Design review of a minibinder against the lectin-like protein BA14k

The binder covered a patch of loops, strands and a short stretch of helix on the lectin-like protein BA14k from Actinomycetes, where tryptophans and a tyrosine lay among arginines, serines and an aspartate. All structures and binding effects described here were inferred by computation, and none was measured.

Target sequence: MAAGALLGITGAVASTSPASAATGSVSMQAACDNQYPGQGRVARIRTWNAFGWKCVTGVVPVADGPIDVSRQCRTQYRNPSAYSAYRNYSDPYSWYCVF

Starting binder, 94 residues: QNNSSSFGSEGTMKDARKYIKDLLAENRDKMKKNKKAAKAVIKMISKDDEAFEAFLDLFQDIMSSAPVESTEEKVALLIKVIEEFLEYLKKKLQ

Predicted complex (target, then binder):
């Protein structure tokens, strides 16, 4: 199931996959800590939408780092098949994991 | 492209302000004893860019660090943001 699967299939069929798939929240700060270990980066929203998340350091000229939310889902839920999705593009806090 | 929106500071601030105001307003009635404080905060962050920027920093610190699984958890975190923001203002004023 790809990111945004809930957006793409909700209107046609209530479920195109087993309804027993588990979902859970995801920590963006933990994603930054895991992706940039030891750098003290802070998760911040640079553009107010689902894809606006960055890992920010404040150290010039170090650029903001992107967040790989699916990678965090696999780490957080200890499931190599886990992936991320968001419910609303305009809501940066609508991310969740499917695991 | 003149619509490259990465780092569009004005659009980002306006969108964030609307999101946060709507979120606080939607959950204000669930905050019980903090309901009046939430109303005051909504009014303040609507009018004062510096206040909003301080609130936004606290909001992101608190809301980005903890997974939120339920409405009850979300309301508790929003109350925490409000309380920390009011403490910040208190310290700023001495």
């Amino acid at each position: 199931m790809a990111a945004g699967a809930l957006l793409g299939i909700t209107g046609a069929v209530a479920s195109t996959s087993p309804a027993s798939a588990a979902t859970g929240s995801v920590s963006m700060q933990a994603a930054c800590d895991n992706q940039y270990p030891g750098q003290g980066r802070v998760a911040r929203i640079r553009t107010w939408n689902a894809f606006g998340w960055k890992c920010v350091t404040g150290v010039v000229p170090v650029a903001d780092g992107p967040i790989d939310v699916s990678r965090q889902c696999r780490t957080q839920y200890r499931n190599p098949s886990a992936y991320s999705a968001y419910r609303n593009y305009s809501d940066p806090y609508s991310w969740y994991c499917v695991f | 492209q003149n619509n490259s929106s990465s780092f569009g500071s004005e659009g980002t601030m306006k969108d964030a302000r609307k999101y946060i105001k709507d979120l606080l307003a939607e959950n204000r009635d669930k905050m019980k004893k903090n309901k009046k404080a939430a109303k005051a905060v909504i009014k303040m962050i609507s009018k004062d860019d510096e206040a909003f920027e301080a609130f936004l920093d606290l909001f992101q610190d608190i809301m980005s660090s903890a997974p939120v699984e339920s409405t009850e958890e979300k309301v508790a975190l929003l109350i925490k943001v409000i309380e920390e923001f009011l403490e910040y203002l208190k310290k700023k004023l001495q």

At the start, the binder's first helix lay against target W48, D91 and Y93. Its third helix met target R44, I45, W48, W53 and Y93, and the following loop reached target S25 and S27. Each step edited the template, meaning the best design so far, and was compared with it. Edited positions always belong to the binder.

The first step made the edit D57->W in the third helix, where the aspartate grazed target R44. The variant ranked far worse and could not be placed on the target with confidence. A bulky indole may have been hard to fit beside R44, and any attraction between the opposite charges would have gone.

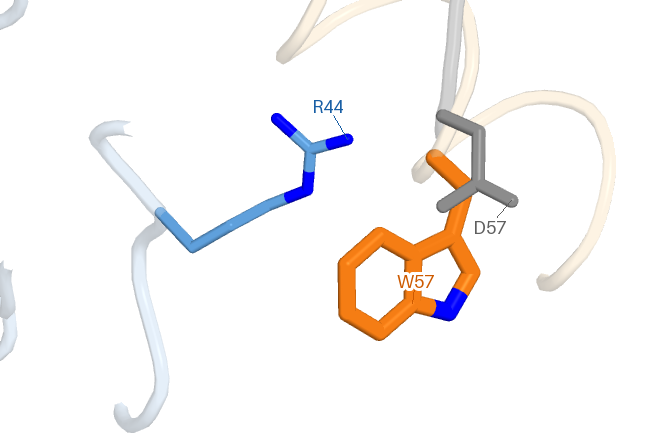
The edit D57->W is shown near target R44, with the old side chain gray, the new one orange and the target's residues blue. Dashes in these pictures mark polar contacts in a single prediction; a bond that most other predictions lack is treated as absent in the text.

Y19->K replaced a first-helix tyrosine that rested against target W48, D91 and Y93 and hydrogen-bonded to D91. It was predicted to weaken binding greatly. No reliable complex emerged, which suggests that a positive charge near D91 could not stand in for a ring among the target's aromatic residues.

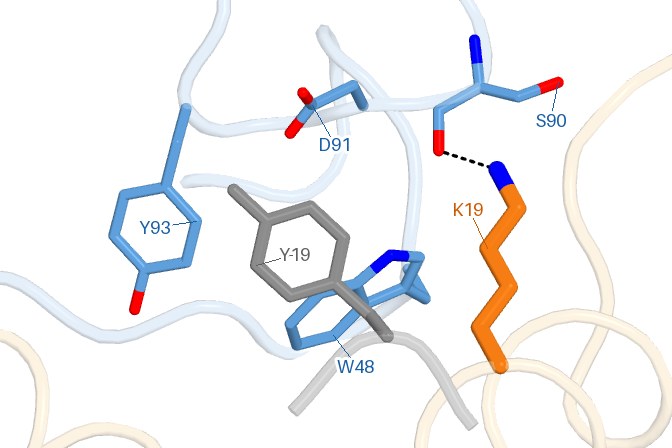
Y19->K is shown with target W48, S90, D91 and Y93.

S4->A and F7->D came together in the N-terminal loop, where S4 had no lasting target contact and F7 only brushed target T47. The ranking was essentially unchanged, and the template was kept. Neither new residue held a contact, so these side chains probably contributed little at this stage.

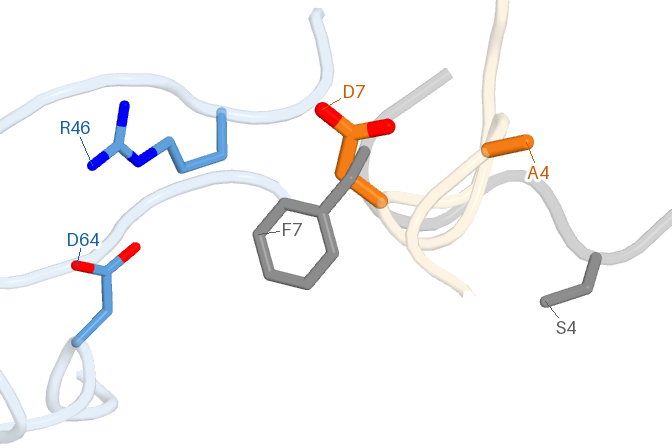
F7->D and S4->A are shown with target R46 and D64.

In the third helix, F59->V shortened a side chain that lay against target Y93. This design underperformed badly in silico and had no dependable binding mode. Valine probably could not reach across the space that the phenyl ring had filled, and its branched shape is also less suited to a helix.

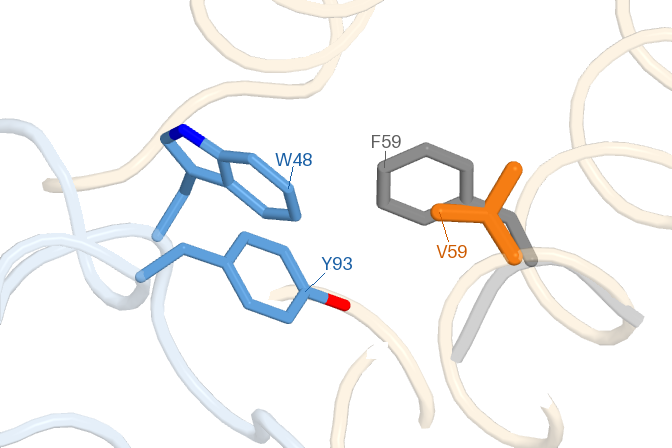
F59->V is shown with target W48 and Y93.

The next step paired A16->K, at a first-helix alanine touching target W48, with D61->N, at a third-helix aspartate salt-bridged to target R44. The pair was predicted to diminish binding sharply, and the binder's placement became uncertain. Crowding at W48, loss of the charge pair, or both could have been responsible.

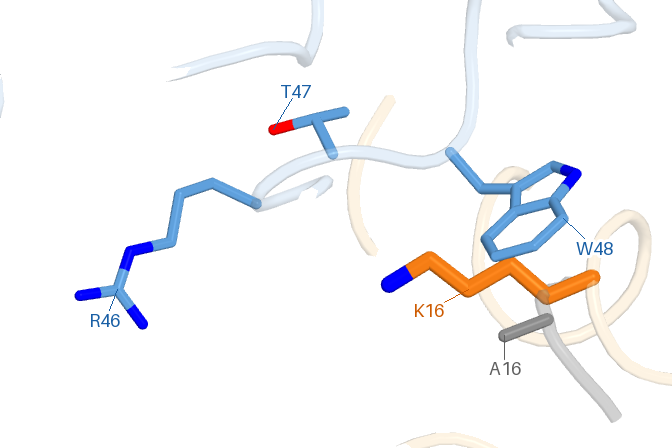
A16->K is shown with target R46, T47 and W48.

Y19->H put a smaller ring in place of the tyrosine that contacted target W48, D91 and Y93. It ranked worse. Histidine kept the contact with W48 and the hydrogen bond to D91 but lost Y93, while binder I20 came against W48. A ring that did part of the tyrosine's job would explain why it cost less than lysine had.

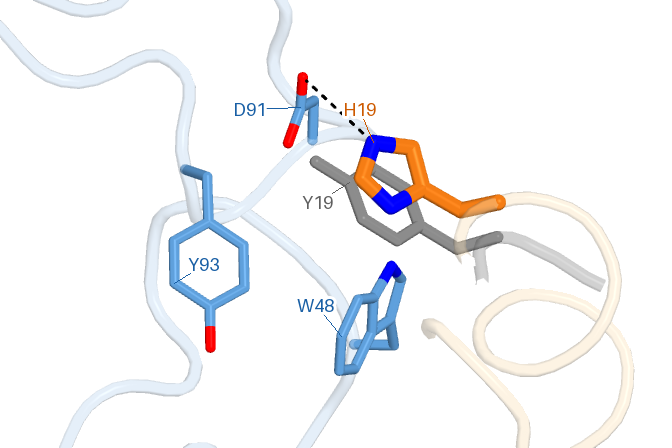
Y19->H is shown with target W48, D91 and Y93.

N3->Y changed a loop residue with no steady partner, and T12->D changed a first-helix residue that lightly touched target R46, T47 and W48. Together they were predicted to boost binding, and both entered the template. Y3 lay against target V56 and T57, while D12 met target T47 and hydrogen-bonded to the backbone of W48. Binder F7 settled onto target I45 and W48, and binder G8 formed a backbone hydrogen bond with target R46. Binder L56 and Q60 lost their packing against target W48 and I45, respectively. Better anchoring of the N-terminal region was the likely benefit, though neither edit was tested alone.

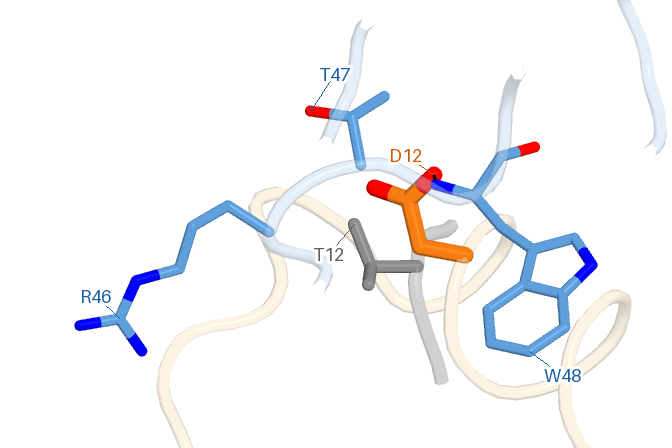
T12->D is shown with target R46, T47 and W48.

D15->K reversed the charge of a first-helix residue lying against target W48, and A66->V enlarged a loop residue without a stable contact. The variant outperformed the template in silico and replaced it. K15 still touched W48, V66 had no steady partner, and hydrogen bonds from binder S65 and E69 to target S27 and S25 disappeared. Lysine can suit an indole face better than aspartate does, but the contacts did not explain the gain or assign it to either edit.

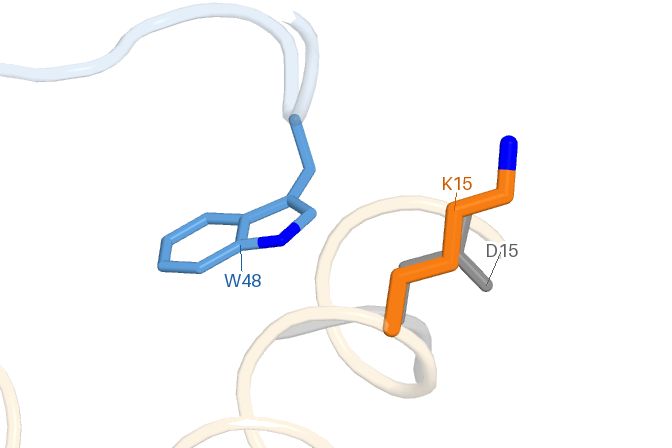
D15->K is shown with target W48.

Q60->W replaced a third-helix glutamine that leaned on target R44 and hydrogen-bonded to the backbone of target I45. The design was predicted to bind far worse, and no trustworthy arrangement was found. Tryptophan probably could not reproduce the amide's hydrogen bond in the space available.

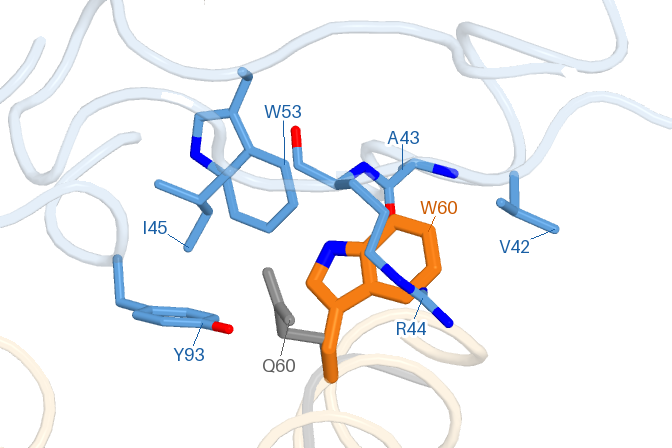
Q60->W is shown laid onto the earlier design's pose, with target V42, A43, R44, I45, W53 and Y93.

With A16->F, an aromatic ring took the place of the methyl group touching target W48. It ranked far worse. F16 still contacted W48, binder Q60 regained its packing against target I45, and binder F7 lost contact with target R46. These modest changes did not account for so large a drop, although the ring may have strained a close fit.

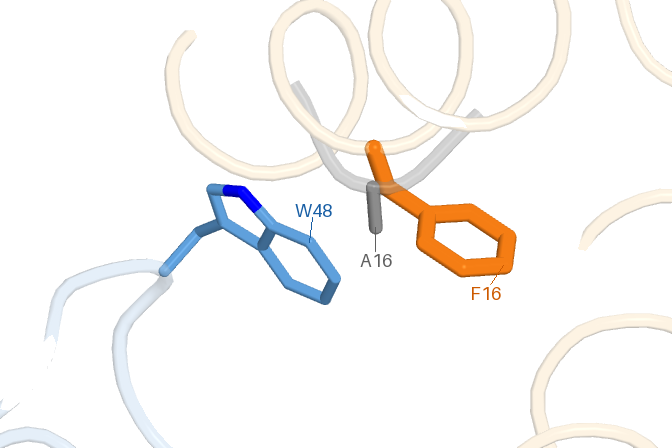
A16->F is shown with target W48.

Q60->R returned to the glutamine beside target R44 and the I45 backbone. The edit was predicted to weaken binding severely, and it left the complex poorly defined. Loss of the amide's hydrogen bond was again a plausible cause, perhaps compounded by a positive charge next to R44.

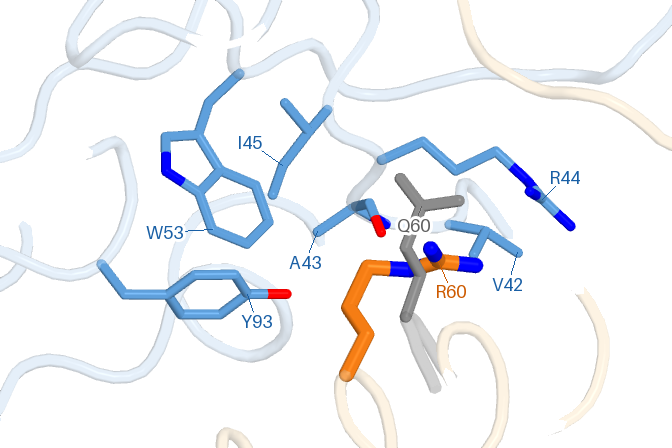
Q60->R is shown with target V42, A43, R44, I45, W53 and Y93.

In the loop after the third helix, V68->I altered a residue with a backbone hydrogen bond to target S25. It ranked better and was carried forward. I68 had no persistent target contact, but binder V66 now rested on target W95. The benefit may therefore have been indirect, arising from how the loop sat.

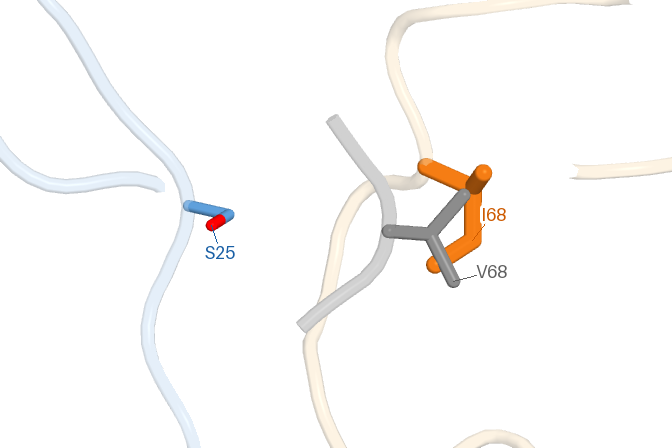
V68->I is shown with target S25.

Y19->L and F59->Y changed two aromatic residues at once. In this template Y19 touched target W48 and Y93, and F59 also touched Y93. The variant underperformed by a wide margin in silico, with no convincing placement. Losing the ring at position 19 fitted the earlier results, but the added hydroxyl at 59 could also have contributed.

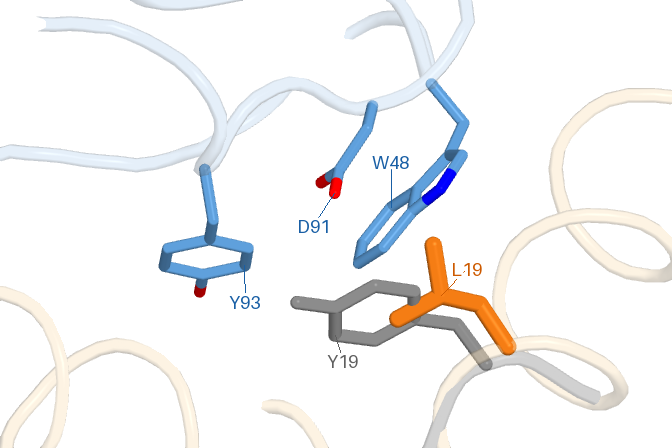
Y19->L is shown with target W48, D91 and Y93.

Q60->M substituted a nonpolar side chain of similar size for the glutamine that met target R44 and bonded to the I45 backbone. It was predicted to diminish binding greatly. Methionine lay against both residues but made no hydrogen bond. Contacts also rearranged around binder S64, V66 and P67, with V66 losing target V26 and Y93. Taken with tryptophan and arginine, this suggested that the position depended on glutamine's polar amide.

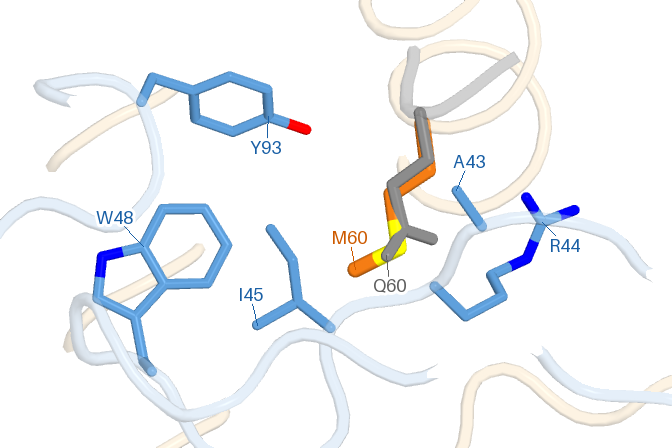
Q60->M is shown with target A43, R44, I45, W48 and Y93.

Another step combined A16->Y, at the alanine against target W48, with D61->V, at the aspartate paired with target R44. The combination ranked far worse and yielded no credible complex. Extra bulk at 16 could have been enough, given the phenylalanine result, so the cost of removing the salt bridge remained unknown.

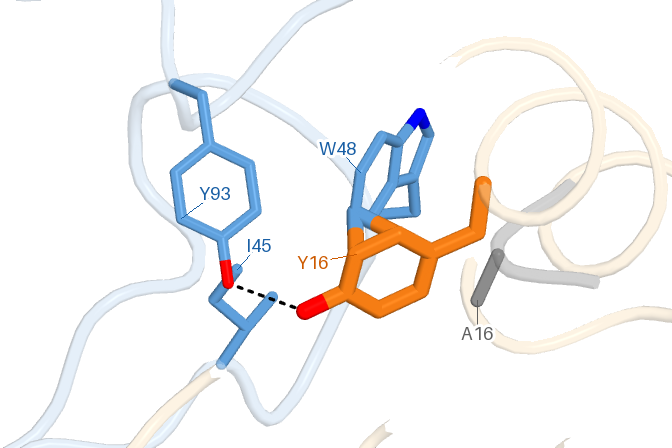
A16->Y is shown with target I45, W48 and Y93.

Y19->R replaced the ring against target W48 and Y93, while S64->D replaced a third-helix serine whose backbone hydrogen-bonded to that of target M28. This design was predicted to bind much worse, and its position on the target was unresolved. The missing ring was a likely cause, but its effect could not be separated from that of the new charge at 64.

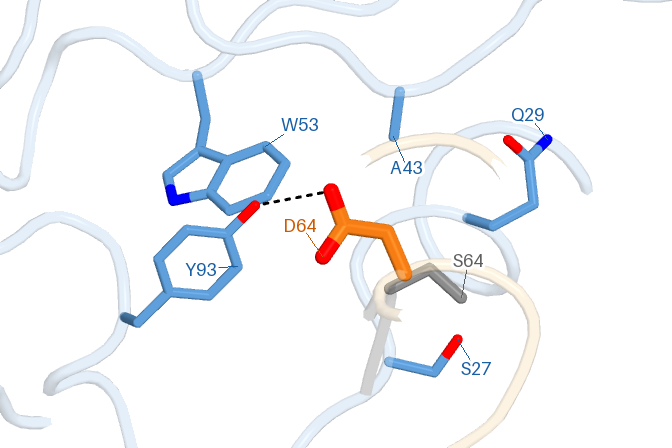
S64->D is shown with target S27, Q29, A43, W53 and Y93.

S64->N changed only that serine, with its backbone link to target M28. The edit was predicted to strengthen binding and joined the template. The binder shifted, and N64 lay against target W53 while hydrogen-bonding to target Y93 and the backbone of target A43. Binder Q60 and P67 gained packing against target I45 and S27, respectively. Binder I68 took over the backbone bond to target V26 from binder V66, which also left target Y93 and W95. The neutral amide, longer than serine and able to both donate and accept hydrogen bonds, probably suited these polar partners.

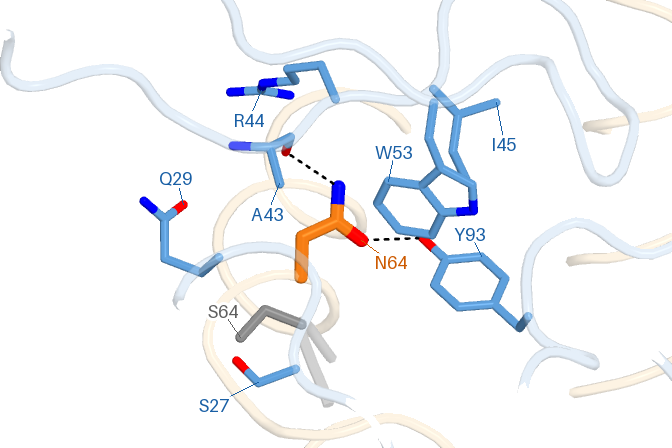
S64->N is shown with target S27, Q29, A43, R44, I45, W53 and Y93.

A16->L placed a larger aliphatic group at the alanine facing target W48. It underperformed heavily in silico, and no well-supported complex formed. The apparent intolerance of bulk at this position thus extended beyond aromatic rings.

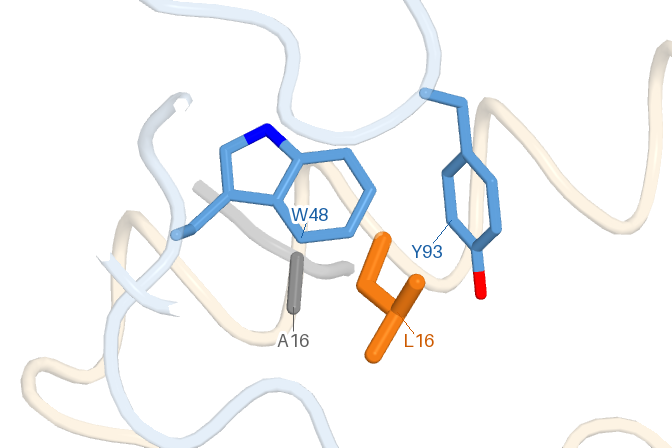
A16->L is shown with target W48 and Y93.

A16->N introduced a compact polar side chain at the same contact with target W48. It ranked far worse, again without a reliable placement. Aromatic, aliphatic and polar replacements had all fared poorly, making limited room the simplest explanation.

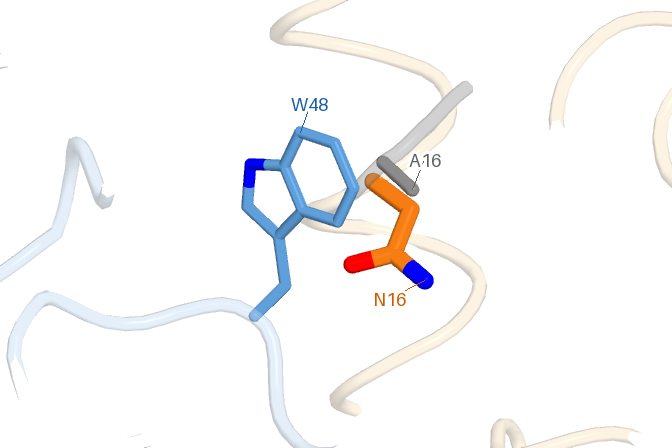
A16->N is shown with target W48.

The best design was the template produced by S64->N, which also carried N3->Y, T12->D, D15->K, A66->V and V68->I. It ranked far better than the starting binder, and its interface was predicted with confidence.

Final sequence: QNYSSSFGSEGDMKKARKYIKDLLAENRDKMKKNKKAAKAVIKMISKDDEAFEAFLDLFQDIMNSVPIESTEEKVALLIKVIEEFLEYLKKKLQ

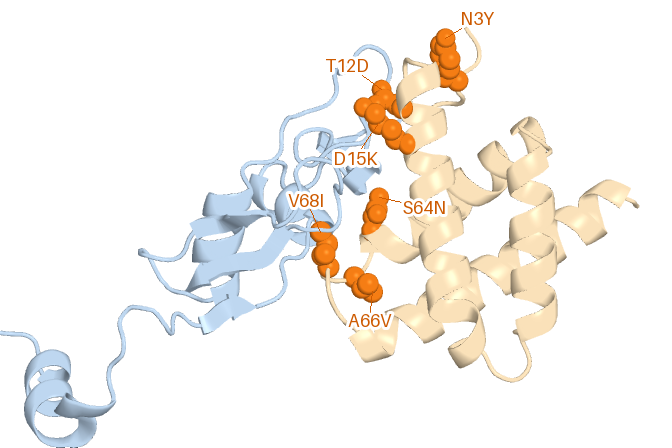
The whole final complex is shown with the target pale blue, the binder pale orange and the side chains that differ from the start as orange spheres.

Overall, the predictions favored a binder that fitted closely around target W48 and Y93 and hydrogen-bonded to the target backbone at A43, I45 and W48. On the binder, this meant a small alanine at 16, tyrosine at 19, phenylalanine at 59, and neutral amides at 60 (glutamine) and 64 (asparagine). Binder D12 and K15 beside target W48 belonged to favored pairs of edits, without individual proof. Binder D57 and D61 faced target R44, although the D61 salt bridge was never tested alone. Loops completed the final interface, with binder F7 against target I45, R46 and W48, binder I68 against target M28 and Y93, and binder E69 salt-bridged to target R87. The predictions argued against enlarging A16, removing the rings at 19 or 59, putting tryptophan at 57, or trading the Q60 amide for bulk, positive charge or purely nonpolar contact.